# A nanobody against a UBP-type zinc finger

A surface that mixes charged groups with exposed aromatic rings poses an awkward problem: a binder must cover the rings without leaving buried charges unpartnered. Such was the site on this UBP-type zinc finger domain-containing protein from the Terrabacteria group.

Target sequence: MPELLEVSEEQARAAYEKGCEECIKIGGQWVHLRMCLVCGKIGCCDSSPMTHATKHFQETSHAFERSLEPGETWKWNYETEEFLE

Starting nanobody: QVQLQESGGGLVQPGSSLRLSCAASGFTDDDYEDHWVRQAPGKGPEWVSIIVWYRGIINYATSVKGRFSISRDNPSKTLYLQMNSLRPEDSAVYYCARAKSHYPGLYNLEFYDYRGQGTQVTVSS

Structure prediction before any mutation:
């Protein structure tokens, strides 16, 4: 398992307020936010119009993400399609 | 106790339209995201559409975009799916589902907080 970013609650809240980086560039909307645990990229979930978090995995092979939604701490492995922790 | 109930399914010919309804009762909060998910015989579930009424966000699976329309009557909390230009591959049991969080794997019905029993849509010549 690659070394994953350690994300504090303060960092998660700050990231949540920034929004999906790629959606912002195009003036798009997201439903839920994710953060890549390999590089910190903030993307949007699969029910969002642009699915940027999944595209990030497909483009970089960074397989690990966490939810940024308030109160959520789950992490996901795109390669195994399983939750961590 | 909370419930979701789908209705409006049936047997129709290709090219037809159907309108599905999902009645919600017993919910005390209203910050859920509303989804339609469908499952054809012998296949896994397929996510169809989402509406986040309090944010004005709507999205569709690529397979139904331009043919299906999701809407919600907010006072009654009734969710709708207008299905136009129906094809045989749209045949499935259609479920409405609610979530405050939806995990990756939108196809997994176990990841929604609530779902109904489903309504059957069959498109056959």
């Amino acid at each position: 398992m690659p070394e994953l970013l350690e994300v504090s609650e303060e960092q998660a809240r700050a990231a949540y307020e920034k929004g999906c980086e790629e959606c912002i560039k195009i003036g798009g909307q997201w439903v839920h936010l994710r953060m890549c645990l390999v590089c910190g990229k903030i993307g949007c979930c699969d029910s969002s119009p642009m699915t940027h978090a999944t595209k990030h995995f497909q483009e970089t092979s960074h397989a690990f993400e966490r939810s940024l939604e308030p109160g959520e701490t789950w992490k996901w492995n795109y390669e195994t399609e399983e939750f961590l922790e | 106790q909370v419930q979701l109930q789908e209705s409006g399914g049936g047997l129709v010919q290709p090219g037809s339209s159907l309108r599905l309804s999902c009645a919600a009762s017993g919910f005390t909060d209203d910050d859920y995201e509303d989804h339609w998910v469908r499952q054809a015989p012998g296949k896994g579930p397929e996510w169809v559409s989402i509406i986040v009424w309090y944010r004005g966000i709507i999205n569709y699976a690529t397979s139904v975009k331009g043919r299906f329309s999701i809407s919600r009557d907010n006072p009654s909390k009734t969710l709708y799916l207008q299905m136009n230009s129906l094809r045989p591959e749209d045949s499935a049991v259609y479920y409405c589902a609610r979530a405050k969080s939806h995990y990756p794997g939108l196809y997994n019905l176990e990841f929604y907080d609530y779902r109904g029993q489903g309504t059957q849509v069959t498109v056959s010549s």

All structures, and every reported effect on binding, were computed rather than measured. Numbering runs sequentially along each chain, not by an antibody scheme. Each variant was made from, and compared with, the best design so far, called the parent.

## CDR2 and the patch around target Val31

V52H in the binder was expected to lower affinity for the target. Val52, in CDR2, had only grazed target Val31, and the variant could not be placed reliably. A larger, polar ring may have suited that aliphatic neighbour poorly.

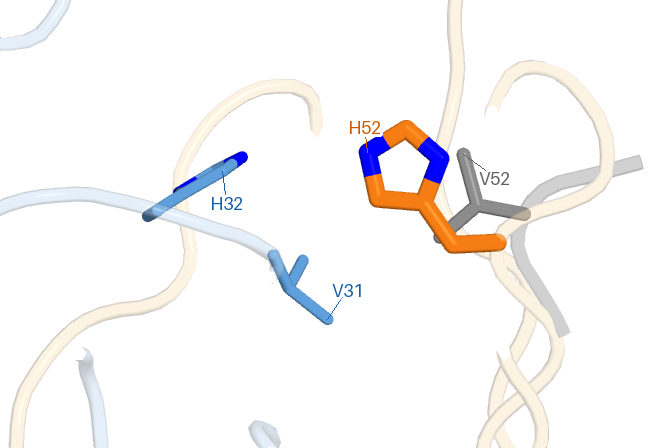
V52H is shown near target Val31 and His32, with the old side chain gray, the new one orange and target residues blue. Each close-up shows one of several predicted models, with close polar atoms joined by dashes; the text follows the consensus of the predictions, so the two can differ.

With N59R, K100R and H102Q, predicted affinity went down. Binder Asn59 had hydrogen-bonded to the backbone of target Ser47, while Lys100 was peripheral. Binder His102 had rested on target His32 and bonded to Arg34 and Ser47. No dependable structure showed what replaced these contacts.

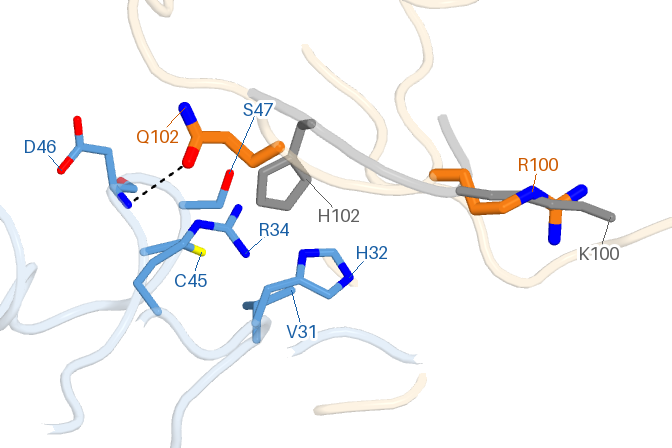
H102Q and K100R are shown with target His32, Arg34 and Ser47.

For R55K, I57F and F111L, modelled binding was lower. Binder Arg55 had bonded to the target backbone at Trp30 and Val31, with Ile57 lying loosely alongside, and binder Phe111 had leaned on target Phe83. The new pose was uncertain, but losing either the guanidinium or that aromatic pairing could have mattered.

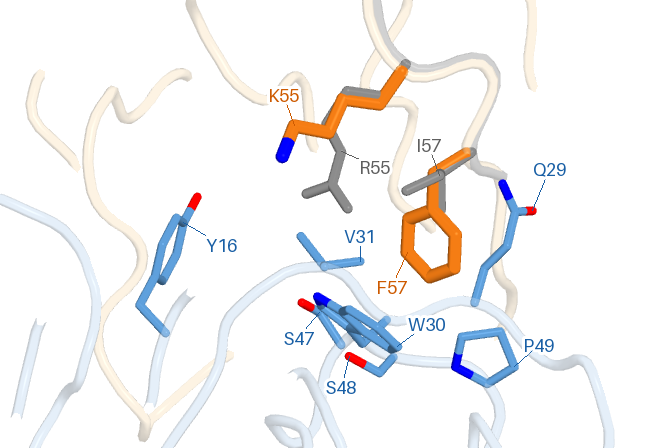
R55K and I57F are overlaid on the parent's pose near target Gln29, Trp30 and Val31.

## CDR3 and the aromatic patch

R55K, Y103F and L106P together were expected to weaken binding. Besides altering Arg55 again, they removed the hydroxyl from binder Tyr103, which lay against target Trp74 and Phe83, and replaced the leucine covering target Asp46 and Ser47. Proline might have distorted CDR3, though the model was too uncertain to tell.

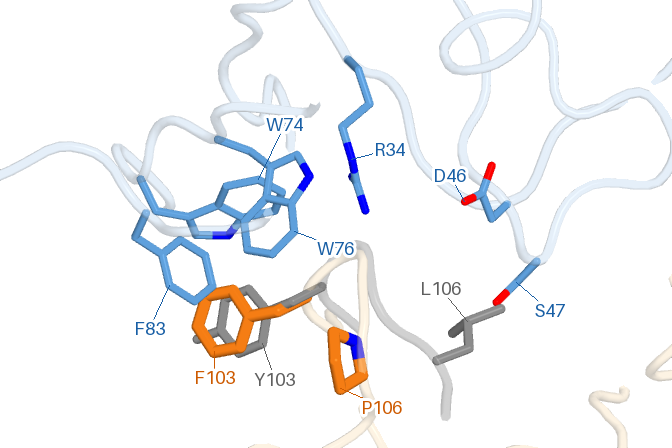
Y103F and L106P are shown with target Asp46, Ser47, Trp74 and Phe83.

The affinity prediction fell with K100L, S101V and P104V. Valine could not reproduce a hydroxyl's hydrogen bonding at binder Ser101, which had engaged target Glu72, or the rigidity of binder Pro104, seated against target Trp74 and Trp76. This greasier loop found no convincing placement.

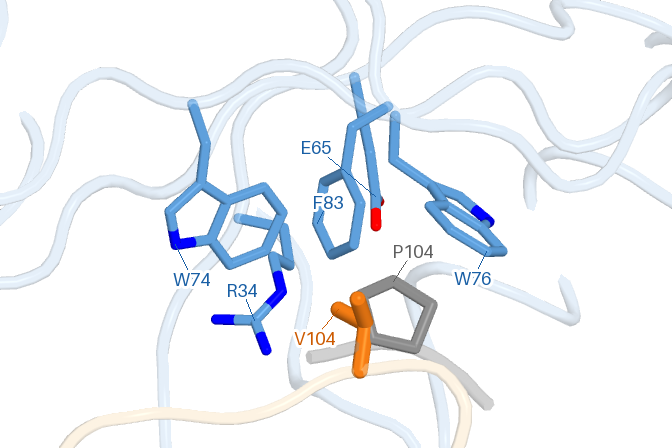
P104V is shown with target Trp74, Trp76 and Phe83.

For Y103F with L106G, computed binding was weaker. Phenylalanine kept a ring at 103, but glycine removed the side chain lying on target Asp46 and Ser47 and probably loosened the loop. The pose was unresolved, and neither swap was tested alone.

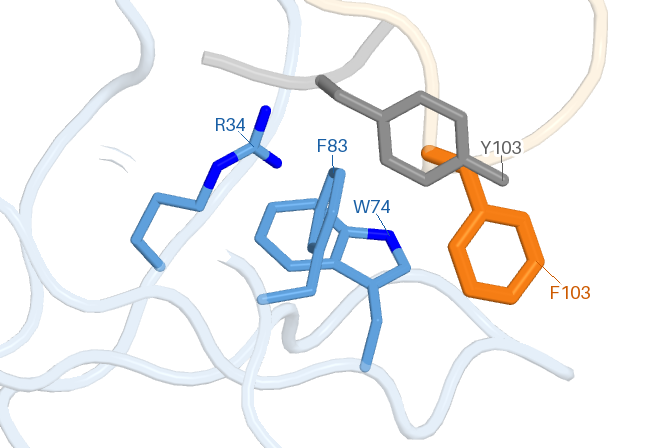
Y103F is overlaid on the parent's pose beside target Arg34, Trp74 and Phe83.

H35T and P104W were predicted to reduce affinity. Binder His35, in CDR1, had merely brushed target Ser47, whereas Pro104 sat directly on the target's tryptophans. An indole may have been too bulky there, although no trustworthy pose confirmed a clash.

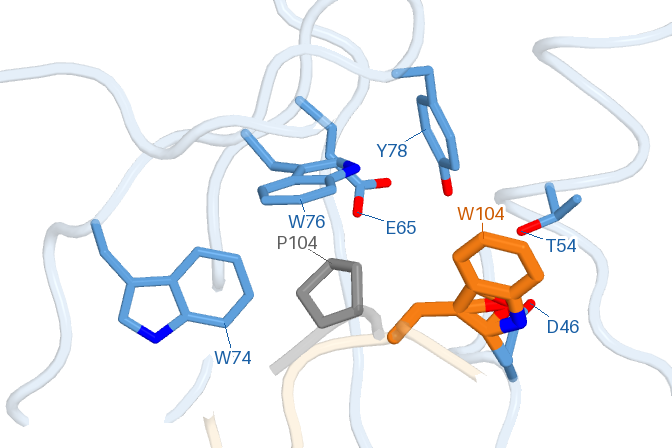
P104W is shown with target Glu65, Trp74 and Trp76.

## The target backbone and the polar centre

With R55L alone, predicted affinity dropped. Leucine's side chain could not donate the hydrogen bonds that arginine had made to the backbone of target Trp30 and Val31, and the complex became ill defined. That suggested the polar tip of Arg55 was doing useful work.

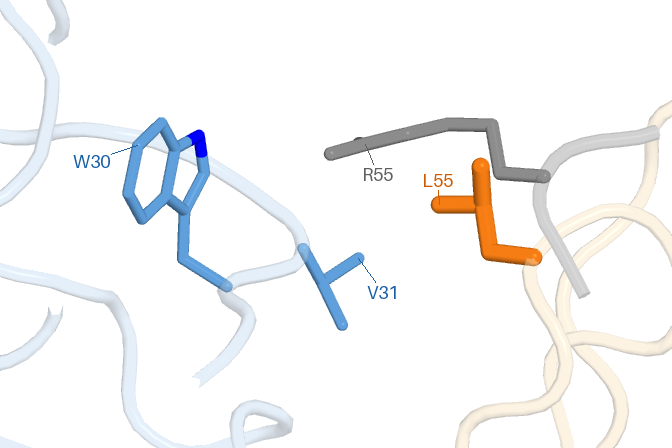
R55L is shown beside target Trp30 and Val31.

For E33D, S101N and H102S, predicted binding was much higher, and this variant became the parent. Binder Asp33 kept the hydrogen bond to target His32 but lost the packing, and Asn101 gave up the bond to target Glu72.

The new contacts came from binder Ser102. Like histidine, it lay against target His32 and bonded through its backbone to Arg34. It let go of target Ser47, but its hydroxyl now engaged Arg34, Ser67 and Glu72, and its backbone also reached Glu72. A small group that both donates and accepts hydrogen bonds plausibly fitted between these opposite charges better than an imidazole, although the gain belonged to the three swaps together.

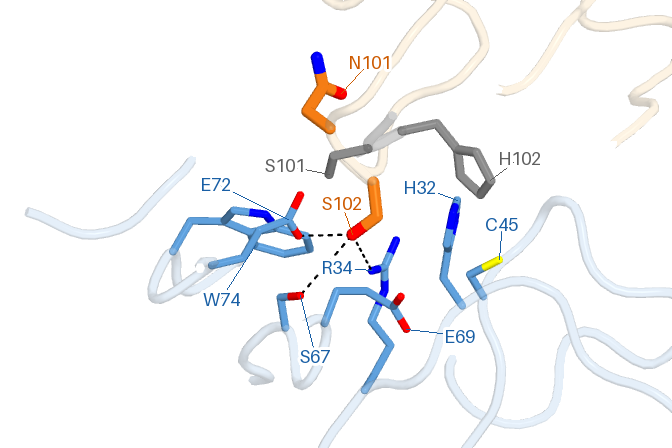
H102S and S101N are shown with target His32, Arg34, Ser67 and Glu72.

N59T and Y103L were expected to raise affinity further, and both were carried forward. Binder Thr59 retained the contact with target Pro49 and the bond to the Ser47 backbone, lost one to Ser48, and added packing against Val31, as might suit its methyl group. Binder Leu103 gave up tyrosine's contacts with target Trp74 and Phe83, while its backbone bonded to Arg34.

The surroundings shifted too. Binder Asn101 settled against target Glu72, and the Ser102 backbone bonded to target Trp74. Meanwhile binder Asp33, Ile50 and Arg55 lost their respective links to target His32, Ser47 and Trp30. The benefit may therefore have come from a broader reseating.

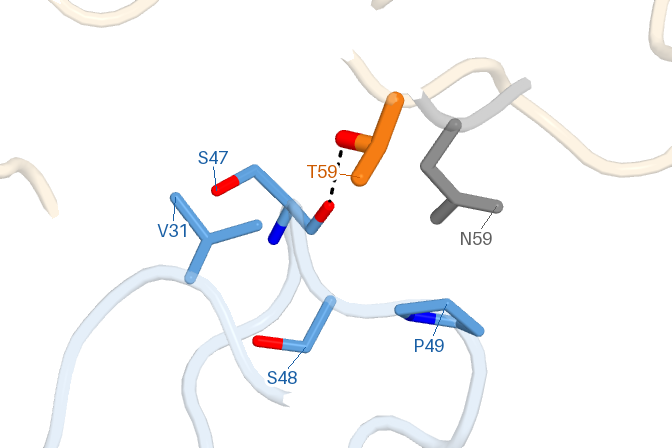
N59T is shown with target Val31, Ser47, Ser48 and Pro49.

## Around target Val31, Ser47 and Pro49

With V52I, predicted affinity went up, and the swap joined the parent. Like valine, isoleucine only skimmed target Val31 and His32, so its own contacts did not explain the gain. Binder Ile50 regained its packing against target Ser47, hinting at an indirect effect of the extra carbon.

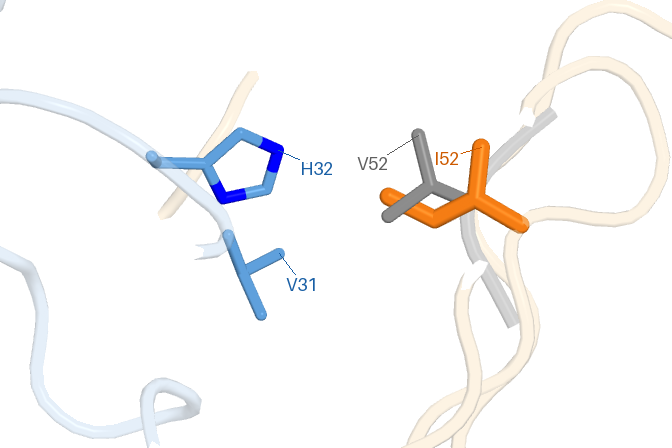
V52I is shown beside target Val31 and His32.

For T59L, N101F and P104L, modelled binding was far lower. Hydrophobic side chains replaced binder Thr59, bonded to target Ser47, and binder Asn101, beside the charge of target Glu72. The proline that by now touched target Trp74, Trp76 and Phe83 was also gone. No credible pose emerged, and the costs could not be separated.

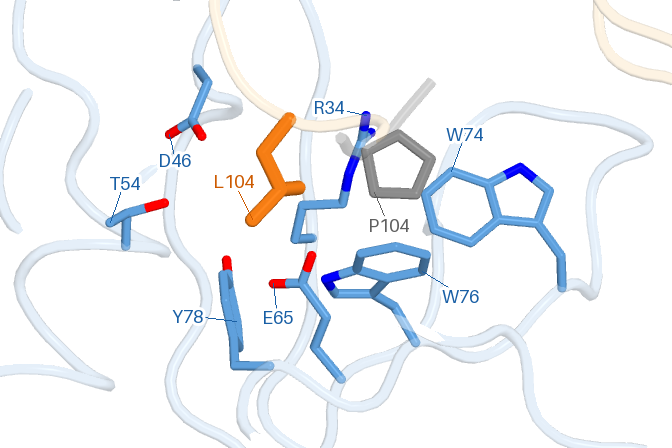
P104L is shown with target Glu65, Trp74 and Trp76.

T59H was expected to lower affinity. Histidine lay against target Val31 and Pro49 but lacked threonine's bond to the Ser47 backbone, and binder Arg55 lost its bond to the backbone of target Val31. Packing apparently did not compensate for those polar contacts.

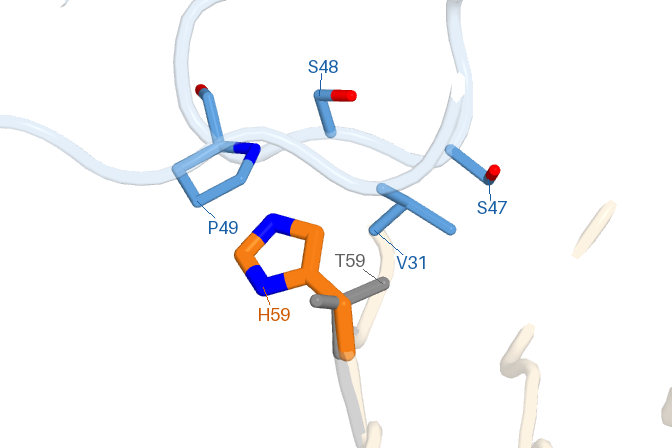
T59H is shown with target Val31, Ser47 and Pro49.

## The CDR3 contacts and their flanks

Predicted affinity fell sharply with L103S, Y107M and F111I. Binder Ser103 lost the backbone bond to target Arg34. Binder Tyr107 had bonded to and rested on target Glu81, and Phe111 had covered target Trp76 and Phe83, but neither replacement held a lasting contact. This whole flank seemed to have loosened.

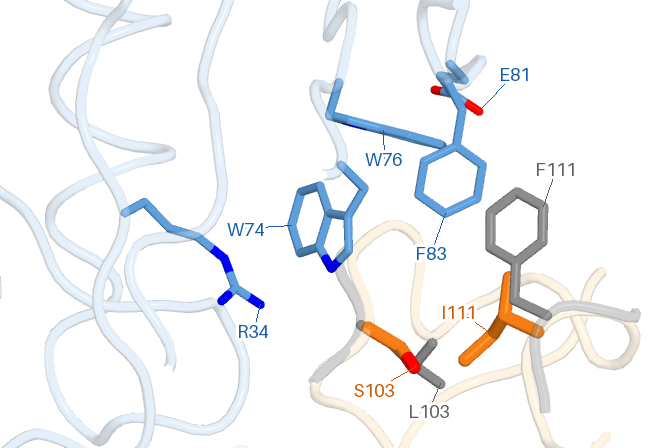
L103S and F111I are shown with target Arg34, Trp76, Glu81 and Phe83.

For S102I alone, computed binding was far weaker. Serine had bonded to target Arg34 and Glu72 through its hydroxyl, and to Glu72 and Trp74 through its backbone. The variant had no reliable placement, probably because isoleucine brought branched, nonpolar bulk between charged groups.

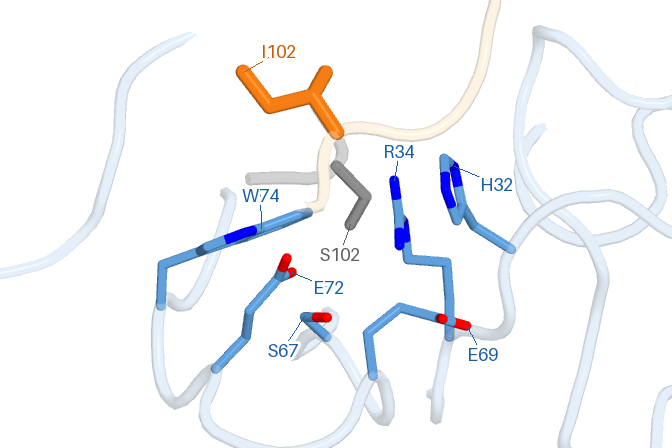
S102I is overlaid on the parent's pose among target His32, Arg34, Ser67 and Glu72.

I52L, R55S and P104F were expected to reduce affinity greatly. Binder Ile52 had made only glancing contact, but Arg55 had bonded to the backbone of target Val31 and formed a salt bridge with Glu69. Serine was presumably too short for that, and phenylalanine may have crowded the target's aromatic patch, though the geometry remained unsettled.

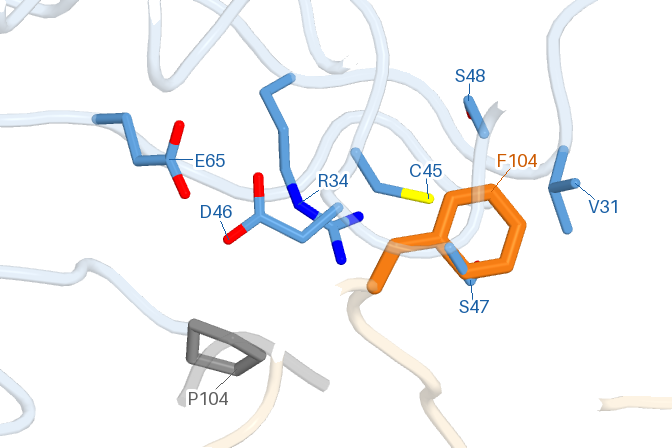
P104F is overlaid on the parent's pose near target Arg34, Asp46 and Glu65.

With I57R and F111I, the affinity prediction dropped steeply. Binder Ile57 had nestled against target Val31, and Phe111 against target Trp76 and Phe83. Adding charge at one hydrophobic contact and removing a ring from the other could both have hurt, but no clear pose distinguished them.

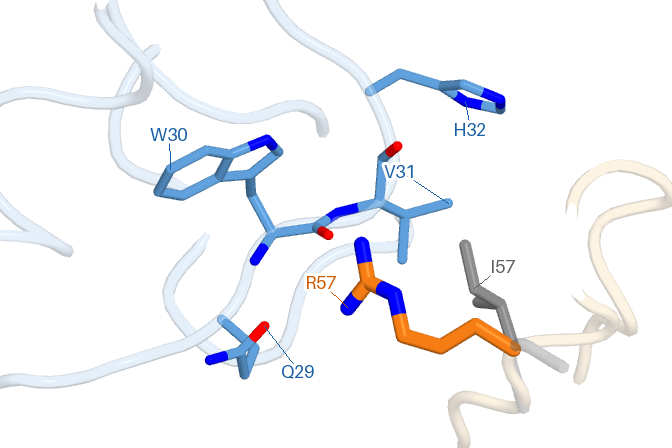
I57R is overlaid on the parent's pose near target Gln29, Trp30, Val31 and His32.

## The whole interface

The best design carried E33D, V52I, N59T, S101N, H102S and Y103L, and was predicted to bind far better than the starting nanobody, with a confidently modelled interface.

Final sequence: QVQLQESGGGLVQPGSSLRLSCAASGFTDDDYDDHWVRQAPGKGPEWVSIIIWYRGIITYATSVKGRFSISRDNPSKTLYLQMNSLRPEDSAVYYCARAKNSLPGLYNLEFYDYRGQGTQVTVSS

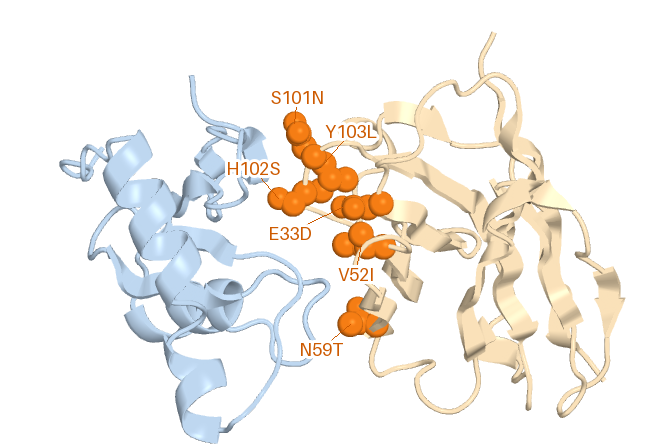
The final complex is shown with the target pale blue, the binder pale orange and side chains that differ from the start as orange spheres.

The predictions favored a small, polar side chain at binder position 102, with serine bridging target Arg34 and Glu72 and the neighbouring Leu103 backbone also engaging Arg34. Around this centre, binder Pro104 and Phe111 covered the target's aromatic patch, Leu106 lay on target Asp46 and Ser47, and Tyr107 bonded to target Glu81. Every variant that replaced one of these four fared worse, though always with other swaps present.

In CDR2, the models preferred the long, charged Arg55 for the target backbone and Glu69, a compact Thr59 bonded to target Ser47, and aliphatic isoleucines at 52 and 57 near target Val31. The clearest things to avoid, each tested alone, were hydrophobic bulk at 102, leucine in place of Arg55, and histidine at 52 or 59.